A tyrosine near the end of a target helix, with a lysine just before it, gives this site its character: a flat aromatic face beside a positive charge. Around it lie more basic residues, a few acids and a small greasy patch. The target is pyridoxamine 5'-phosphate oxidase from Anaerosporobacter, perhaps only one domain of it, and the binder is a nanobody. The structures and the shifts in binding described here are all computed; none has been measured.

Target sequence: MFIKVSEELRKAMNRDDVMKTLTTYNEDGIPHTTTYRSLHINNEGRIEYYDCSRCEPDKQDMLYCMAFHKNVDITVITGEGIQHKITGEVSKALIMGEEFTLARHNMKKYDTESELSAIWIINPQDERINLA

Starting nanobody: QVQLQESGGGLVQPGGSLRLSCTASESLSSFNSVGWYRQISGKERELVARITIGSGFTDYSDSVKGRFTITRDNTKNTVYLQMNSLKRGDTAVYYCNARVILPRGIVNIWGQGTQVTVSS

Computed backbone of the complex, before any changes:
Amino acid sequence: MFIKVSEELRKAMNRDDVMKTLTTYNEDGIPHTTTYRSLHINNEGRIEYYDCSRCEPDKQDMLYCMAFHKNVDITVITGEGIQHKITGEVSKALIMGEEFTLARHNMKKYDTESELSAIWIINPQDERINLA
Amino acid sequence: QVQLQESGGGLVQPGGSLRLSCTASESLSSFNSVGWYRQISGKERELVARITIGSGFTDYSDSVKGRFTITRDNTKNTVYLQMNSLKRGDTAVYYCNARVILPRGIVNIWGQGTQVTVSS
Repeated sequence: MFIKVSEELRKAMNRDDVMKTLTTYNEDGIPHTTTYRSLHINNEGRIEYYDCSRCEPDKQDMLYCMAFHKNVDITVITGEGIQHKITGEVSKALIMGEEFTLARHNMKKYDTESELSAIWIINPQDERINLA
Repeated sequence: QVQLQESGGGLVQPGGSLRLSCTASESLSSFNSVGWYRQISGKERELVARITIGSGFTDYSDSVKGRFTITRDNTKNTVYLQMNSLKRGDTAVYYCNARVILPRGIVNIWGQGTQVTVSS
């Protein structure tokens, strides 16, 4: 089960001029924060991002978080200084199927240097809004 | 360079119907999703309806559910918005949007908009 995120977050998440980061945790509990500009909310209300290139440390952290039910954190920062913080449950990685195939096709058309390895799906569990 | 062309807007009486069309300059499979937004005078642009190209999943704002239907024709590179039971509150400029999700970011492609006016 997952929450319905606010309309304000939905708008912010789909902007191309906001900072969007993902924080994952390894098995030692050490956080790692990475910017993923593909982070967005899909039509089902779940959070997705594209994981590209070969095995990266972030991918291993996502696999760990999914396997051991460790939530991840997403931060969206607008130019106005509004910070949306979302705690999410890692649900699955798409590595095949229609959505993956379409995304890979679009990526090859528009971004020939990238190679899609997975689409990560994250179920939002909590949302908080802070002012800087 | 991808272009979106809207058509089908106009003046209609309350209770009437219109069908908006959005034709892309290339295959719809080039996009992750295509949708319609509207801007009511004095308000921010808001989502009306969106269709995910791969799965066909549709999403509607609460204000239009049951009255508007988004569909697509891949052979014509066109997405349609059938608007039934139109109300004065539906008066707005309607914009087509195509969305491409890339590692470098989300690309939003907008049409120029088409006016829909609901008035007696």

Numbering is sequential along each chain. The tyrosine is the target's Tyr110, its neighbor Lys109. In the starting model, the binder's first loop (CDR1) sends Glu26 to Lys109 as a salt bridge. The second loop (CDR2) lies over the target's Asn43, with Asp59 paired to Arg10. The third loop (CDR3) spreads over Tyr110, the strand residues His40, Tyr50 and Cys52, and the helix residue Met107.

The first mutation is phenylalanine 57 to valine, in CDR2. Phe57 rests against the target's Asn43 and Glu44. Here's my read on phenylalanine 57 to valine: probably no real difference in affinity. Val57 makes a backbone hydrogen bond to Asn43, while binder Arg104 loses its own backbone bond to the target's Arg37. Phe57 has mostly polar neighbors here, which may be why a smaller side chain costs little. The starting design stays the best design so far, with Phe57 in it.

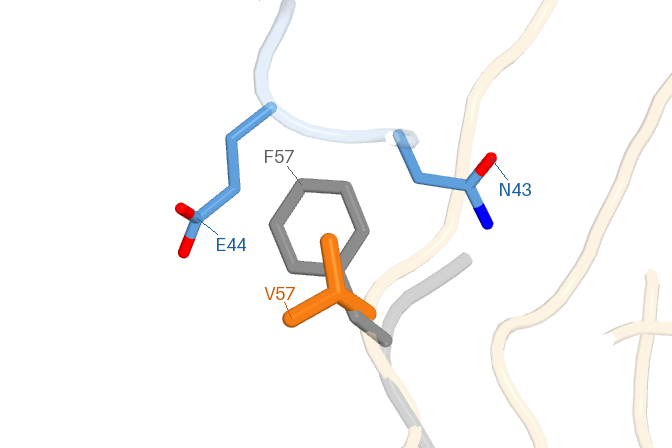
Phenylalanine 57 to valine, with the old side chain in gray, the new one in orange, and the target's Asn43 and Glu44 in blue. Each close-up shows one of several predicted models, with close polar atoms joined by dashes; the text counts only contacts that most of the models share.

Next comes isoleucine 101 to glutamate, in CDR3. Ile101 lies against the target's Ser38, His40 and Tyr50. Per the model, binding after isoleucine 101 to glutamate, relative to the best design so far, moves upward. Glu101 forms a salt bridge with the target's Lys20, and opposite charges are the likely reason. The whole pose also shifts, though: binder Arg50 reaches Asn14, Phe57 moves onto Glu7 and Arg10, and hydrogen bonds from Asn32 and Thr52 disappear. The gain can't be pinned on one contact. Glu101 is carried forward.

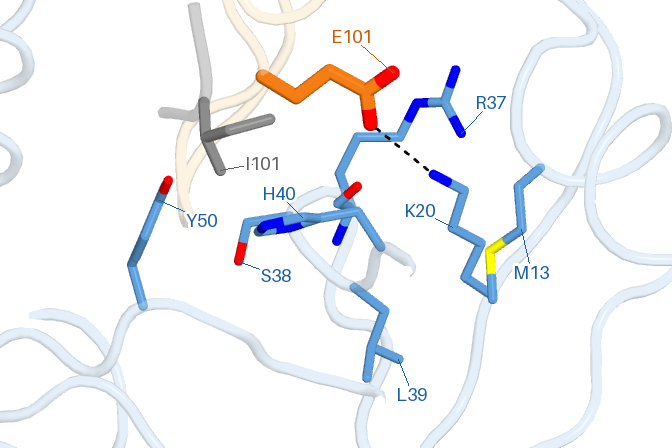
Isoleucine 101 to glutamate, with the target's Met13, Lys20, Arg37, Ser38, Leu39, His40 and Tyr50.

Two positions along CDR3, the mutation is proline 103 to phenylalanine. Pro103 touches the target's Tyr50, Cys52 and Met107. With proline 103 to phenylalanine in place, binding is predicted to rise. Phe103 keeps those three neighbors and adds Asp51, Ser114 and Leu116. Two polar contacts vanish elsewhere, a hydrogen bond from binder Ser30 to Lys109 and a salt bridge from binder Arg104 to Asp111. The larger aromatic surface probably outweighs them. Phe103 joins Glu101 in the best design so far.

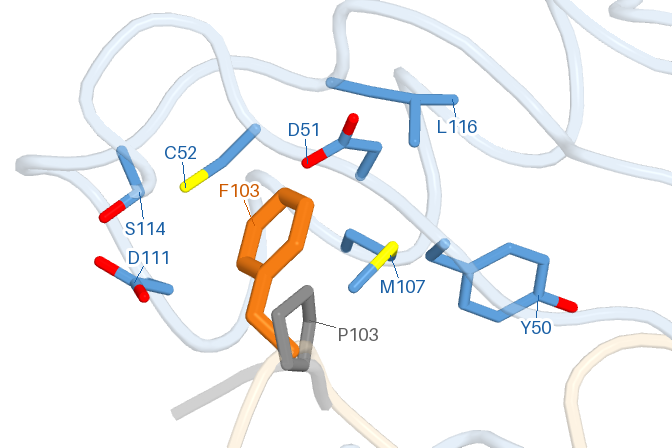
Proline 103 to phenylalanine, with the target's Tyr50, Asp51, Cys52, Met107, Asp111, Ser114 and Leu116.

The same position then takes phenylalanine 103 to tyrosine, which keeps the ring and adds a hydroxyl. The ring being replaced touches Tyr50, Asp51, Cys52, Met107, Ser114 and Leu116. Following phenylalanine 103 to tyrosine, this binder is predicted to bind the target more weakly. Tyr103 touches only the target's Tyr36 and Cys52, and binder Arg50 lets go of Asn14. The added polar group may sit poorly in a pocket that is partly greasy. Phe103 stays.

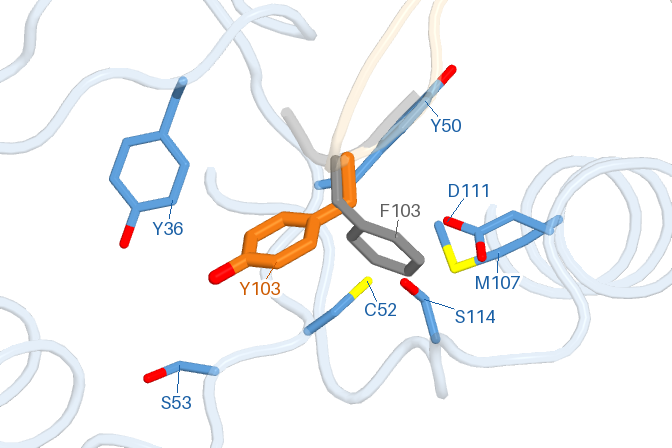
Phenylalanine 103 to tyrosine, with the target's Tyr36, Tyr50, Cys52, Ser53, Met107, Asp111 and Ser114.

In CDR2, the mutation is arginine 50 to tyrosine. The binder's Arg50 lies against the target's Asn14, near the basic Arg10 and Lys11. In the arginine 50 to tyrosine variant, the binder's predicted hold on the target is stronger. The new Tyr50 still rests on Asn14. Binder Ser33 gains a hydrogen bond to Asn14 as Thr52 loses one, so the contacts nearly balance. Removing a positive charge from a basic neighborhood may be what helps. The binder's Tyr50 is carried forward with Glu101 and Phe103.

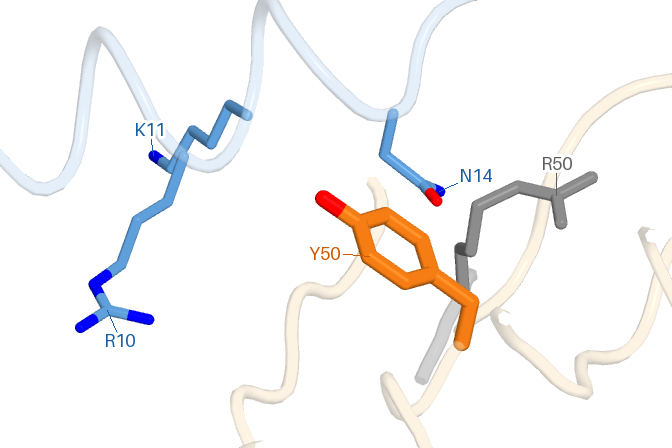
Arginine 50 to tyrosine, with the target's Arg10, Lys11 and Asn14.

Position 101 comes up again with glutamate 101 to leucine. Glu101 now holds salt bridges with two target residues, Lys20 and Arg37. If the binder undergoes glutamate 101 to leucine, its complex with the target is expected to form far less readily. Leu101 settles against Ser38 and His40, and binder Ile106 loses its contact with Asp16. Without the negative charge, the target's lysine and arginine lose their partner, the likeliest reason for the drop. Glu101 stays.

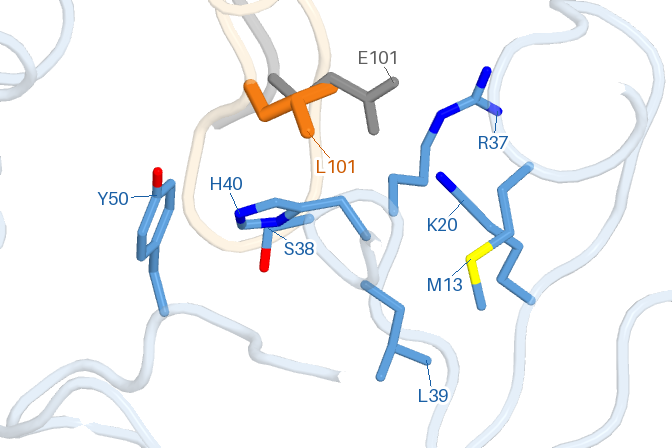
Glutamate 101 to leucine, with the target's Met13, Lys20, Arg37, Ser38, Leu39, His40 and Tyr50.

Phenylalanine 103 to proline puts the starting residue back, now in a binder that carries Tyr50. Phe103 still covers Tyr50, Asp51, Cys52, Met107, Ser114 and Leu116 of the target. Here's my read on phenylalanine 103 to proline: probably a large loss in affinity. Pro103 keeps only Cys52 and Met107. The salt bridge from binder Arg104 to Asp111 returns, yet it doesn't seem to make up for the aromatic surface given up. Phe103 stays.

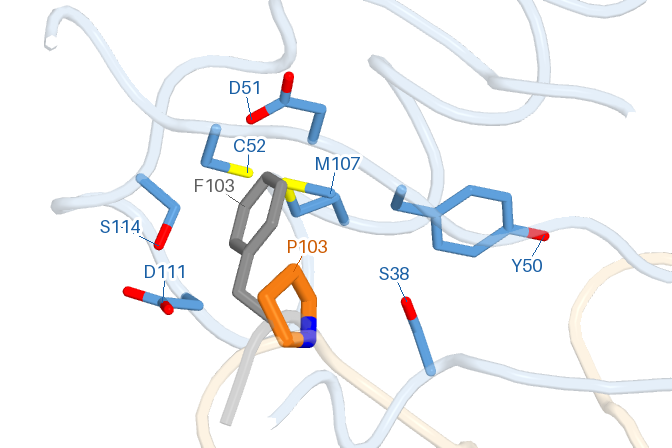
Phenylalanine 103 to proline, with the target's Ser38, Tyr50, Asp51, Cys52, Met107, Asp111 and Ser114.

At the far end of CDR2, the mutation is aspartate 59 to threonine. Asp59 now pairs with the target's Lys11, both touching it and forming a salt bridge. Per the model, binding after aspartate 59 to threonine, relative to the best design so far, moves far downward. The model no longer settles on a trustworthy placement, so there are no new contacts to read. Threonine has no charge to offer Lys11, and that is the probable cause. Asp59 stays.

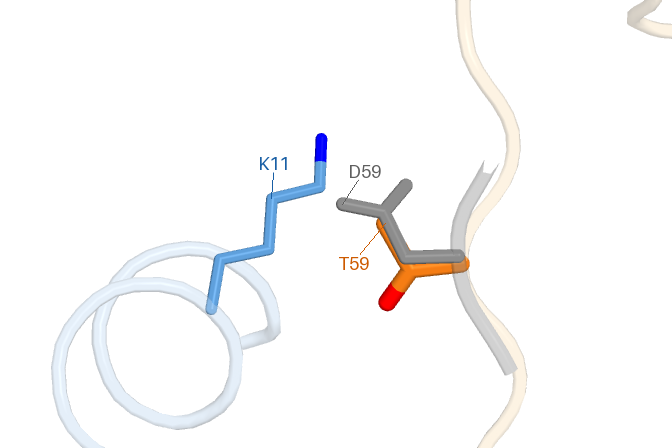
Aspartate 59 to threonine, with the target's Lys11.

Late in CDR3, the mutation is valine 107 to phenylalanine. Val107 rests on the target's Tyr110. With valine 107 to phenylalanine in place, binding is predicted to fall. Phe107 still lies on Tyr110, but binder Ser33 loses its hydrogen bond to Asn14. The larger ring may crowd this spot, although the contacts alone don't establish that. Val107 stays.

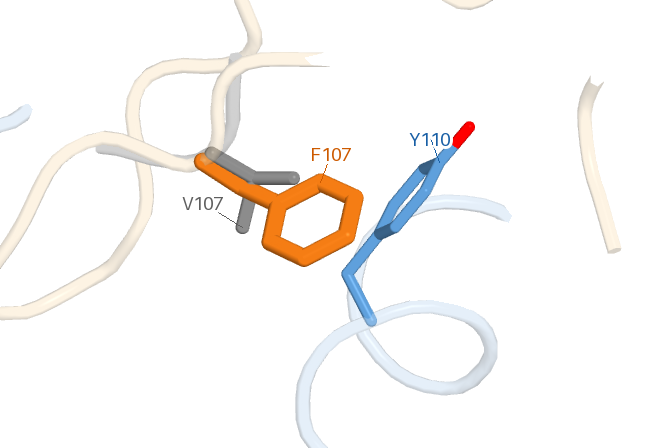
Valine 107 to phenylalanine, with the target's Tyr110.

At the start of CDR3, the mutation is arginine 99 to glutamine. Arg99 hydrogen-bonds to the target's backbone at Asn14 and Arg15, touches Asn14 and Asp16, and forms a salt bridge with Asp16. It also sits near a like charge, Arg37. Following arginine 99 to glutamine, this binder is predicted to bind the target far more weakly. Here too the model offers no placement it can stand behind. Glutamine is neutral and can't replace the salt bridge to Asp16, a likely part of the loss. Arg99 stays.

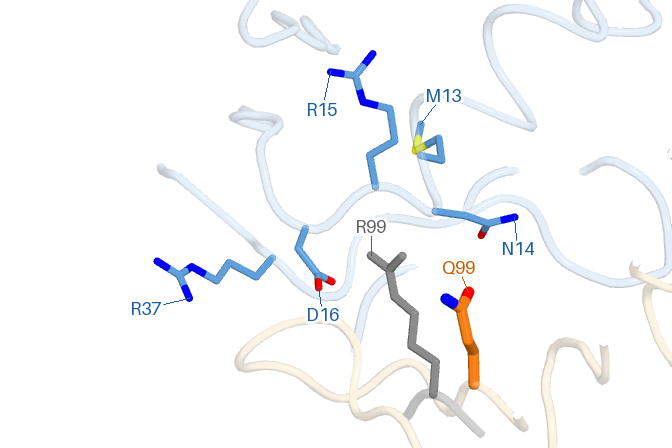
Arginine 99 to glutamine, with the target's Met13, Asn14, Arg15, Asp16 and Arg37.

Back in CDR2, the mutation is serine 55 to aspartate. Ser55 makes a hydrogen bond to the target's Arg10. In the serine 55 to aspartate variant, the binder's predicted hold on the target is weaker. Asp55 does form a salt bridge with Arg10, so the local contact looks sound. Binder Phe103 loses touch with Leu116, but that is only a hint, and the contacts don't really explain the result. Ser55 stays.

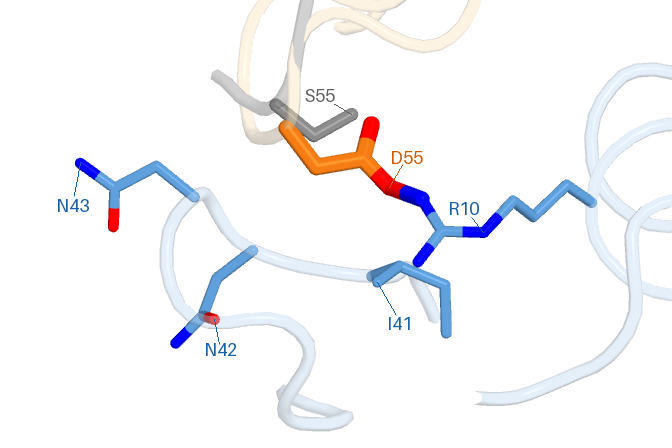
Serine 55 to aspartate, with the target's Arg10, Ile41, Asn42 and Asn43.

One residue earlier, the mutation is glycine 54 to serine. Gly54 has no side chain and only grazes the target's Asn43. If the binder undergoes glycine 54 to serine, its complex with the target is expected to form more readily. Ser54 lies lightly along His40, Ile41, Asn42 and Asn43, and binder Asn32 gains a hydrogen bond to Asn14. A small polar side chain plausibly suits this mostly polar stretch. Ser54 is carried forward with Tyr50, Glu101 and Phe103.

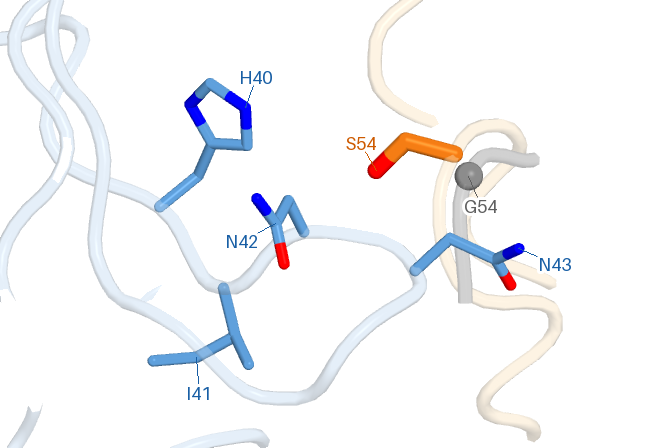
Glycine 54 to serine, with the target's His40, Ile41, Asn42 and Asn43.

In CDR1, the mutation is asparagine 32 to tyrosine. Asn32 holds its hydrogen bond to the target's Asn14. Here's my read on asparagine 32 to tyrosine: probably a loss in affinity. Tyr32 keeps that bond and adds contact with Asn14 and His40. Meanwhile binder Arg99 no longer rests against Asn14, and binder Asn108 loses a hydrogen bond to Asp16. The bulkier side chain may be disturbing its neighbors. Asn32 stays.

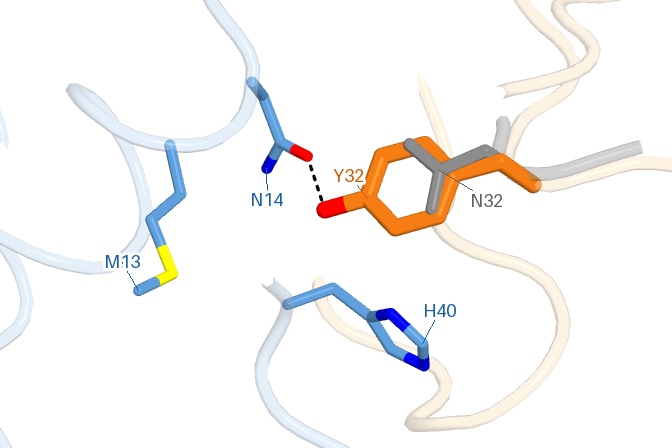
Asparagine 32 to tyrosine, with the target's Met13, Asn14 and His40.

Position 107 returns with valine 107 to proline. Val107 still lies on the target's Tyr110. Per the model, binding after valine 107 to proline, relative to the best design so far, moves far downward. No dependable placement comes out, so the new contacts are unknown. Proline restricts the backbone, which may not suit this part of the loop. Val107 stays.

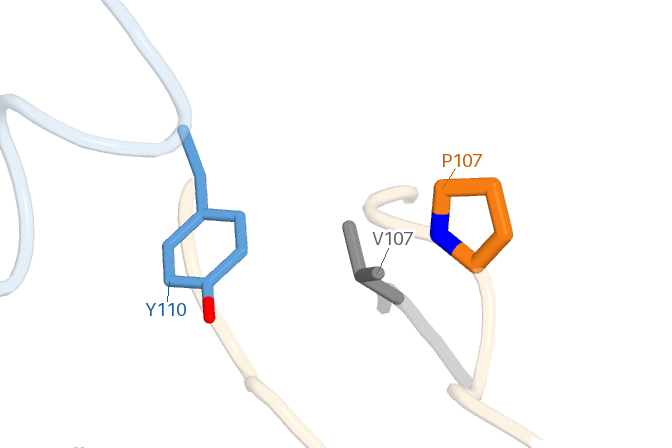
Valine 107 to proline, laid onto the earlier design's pose, with the target's Tyr110.

Phenylalanine 103 to valine swaps the ring for a small greasy side chain. Phe103 now reaches eight target residues: Tyr50, Asp51, Cys52, Cys55, Met107, Asp111, Ser114 and Leu116. With phenylalanine 103 to valine in place, binding is predicted to fall a long way. The model can't place this variant with any assurance. Valine is probably too small to fill the space the ring occupies. Phe103 stays.

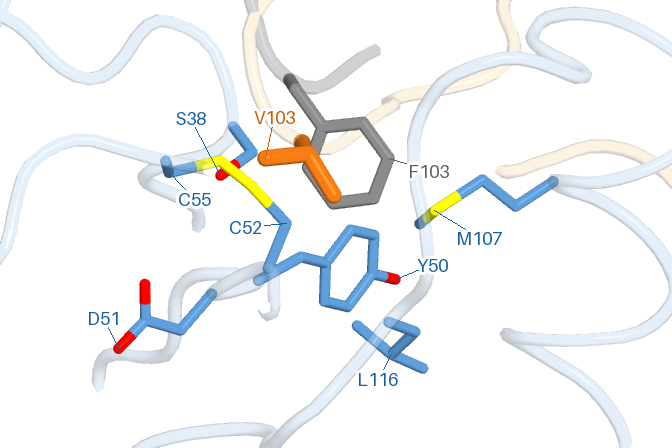
Phenylalanine 103 to valine, with the target's Ser38, Tyr50, Asp51, Cys52, Cys55, Met107 and Leu116.

Valine 107 to lysine puts a long, charged side chain over the target's Tyr110, where Val107 now rests. Following valine 107 to lysine, this binder is predicted to bind the target more weakly. Lys107 still touches Tyr110, but the hydrogen bonds from binder Asn32 to Asn14 and from binder Asn108 to Asp16 are gone. A compact, uncharged side chain seems to fit better here. Val107 stays.

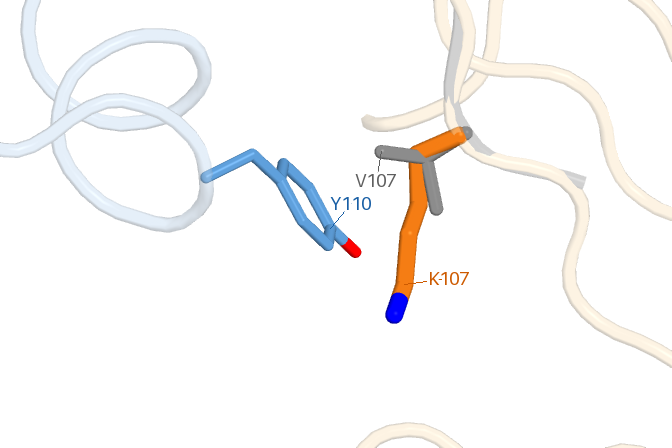
Valine 107 to lysine, with the target's Tyr110.

The overall best is therefore the design with Tyr50, Ser54, Glu101 and Phe103, predicted to bind far more strongly than the starting nanobody.

Final nanobody: QVQLQESGGGLVQPGGSLRLSCTASESLSSFNSVGWYRQISGKERELVAYITISSGFTDYSDSVKGRFTITRDNTKNTVYLQMNSLKRGDTAVYYCNARVELFRGIVNIWGQGTQVTVSS

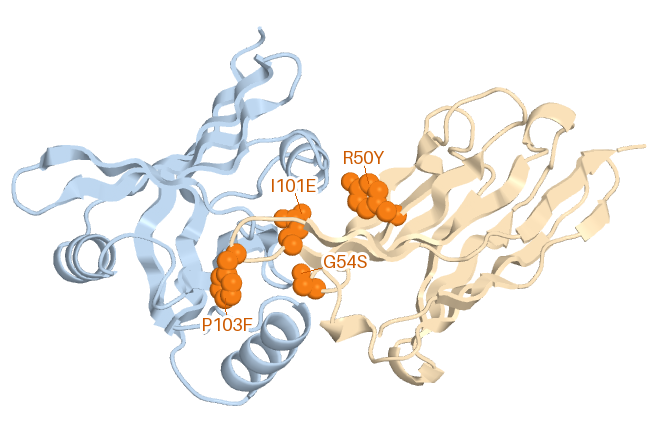
The whole final complex, target in pale blue and binder in pale orange, with the side chains that differ from the start as orange spheres.

What the predictions favor is a binder that matches charge in a few places and fills one pocket well. Position 101 wants a negative side chain facing the target's Lys20 and Arg37; isoleucine and leucine both do worse, though the isoleucine comparison includes a shift in pose. Position 59 wants aspartate for Lys11, and position 99 wants arginine for Asp16 and Asn14. Position 103 wants phenylalanine: proline and valine give up too much surface, and tyrosine's hydroxyl appears unwelcome.

Smaller choices matter too. Over Tyr110, position 107 favors valine over phenylalanine, proline or lysine. Tyrosine beats arginine at position 50, serine beats glycine at 54, and asparagine beats tyrosine at 32. Phenylalanine and valine look equal at 57, but that comparison predates the shift in pose.

The main thing to avoid is judging a mutation by its own new contact. Aspartate 55 gains a salt bridge and tyrosine 32 gains surface, yet both are predicted to weaken the complex.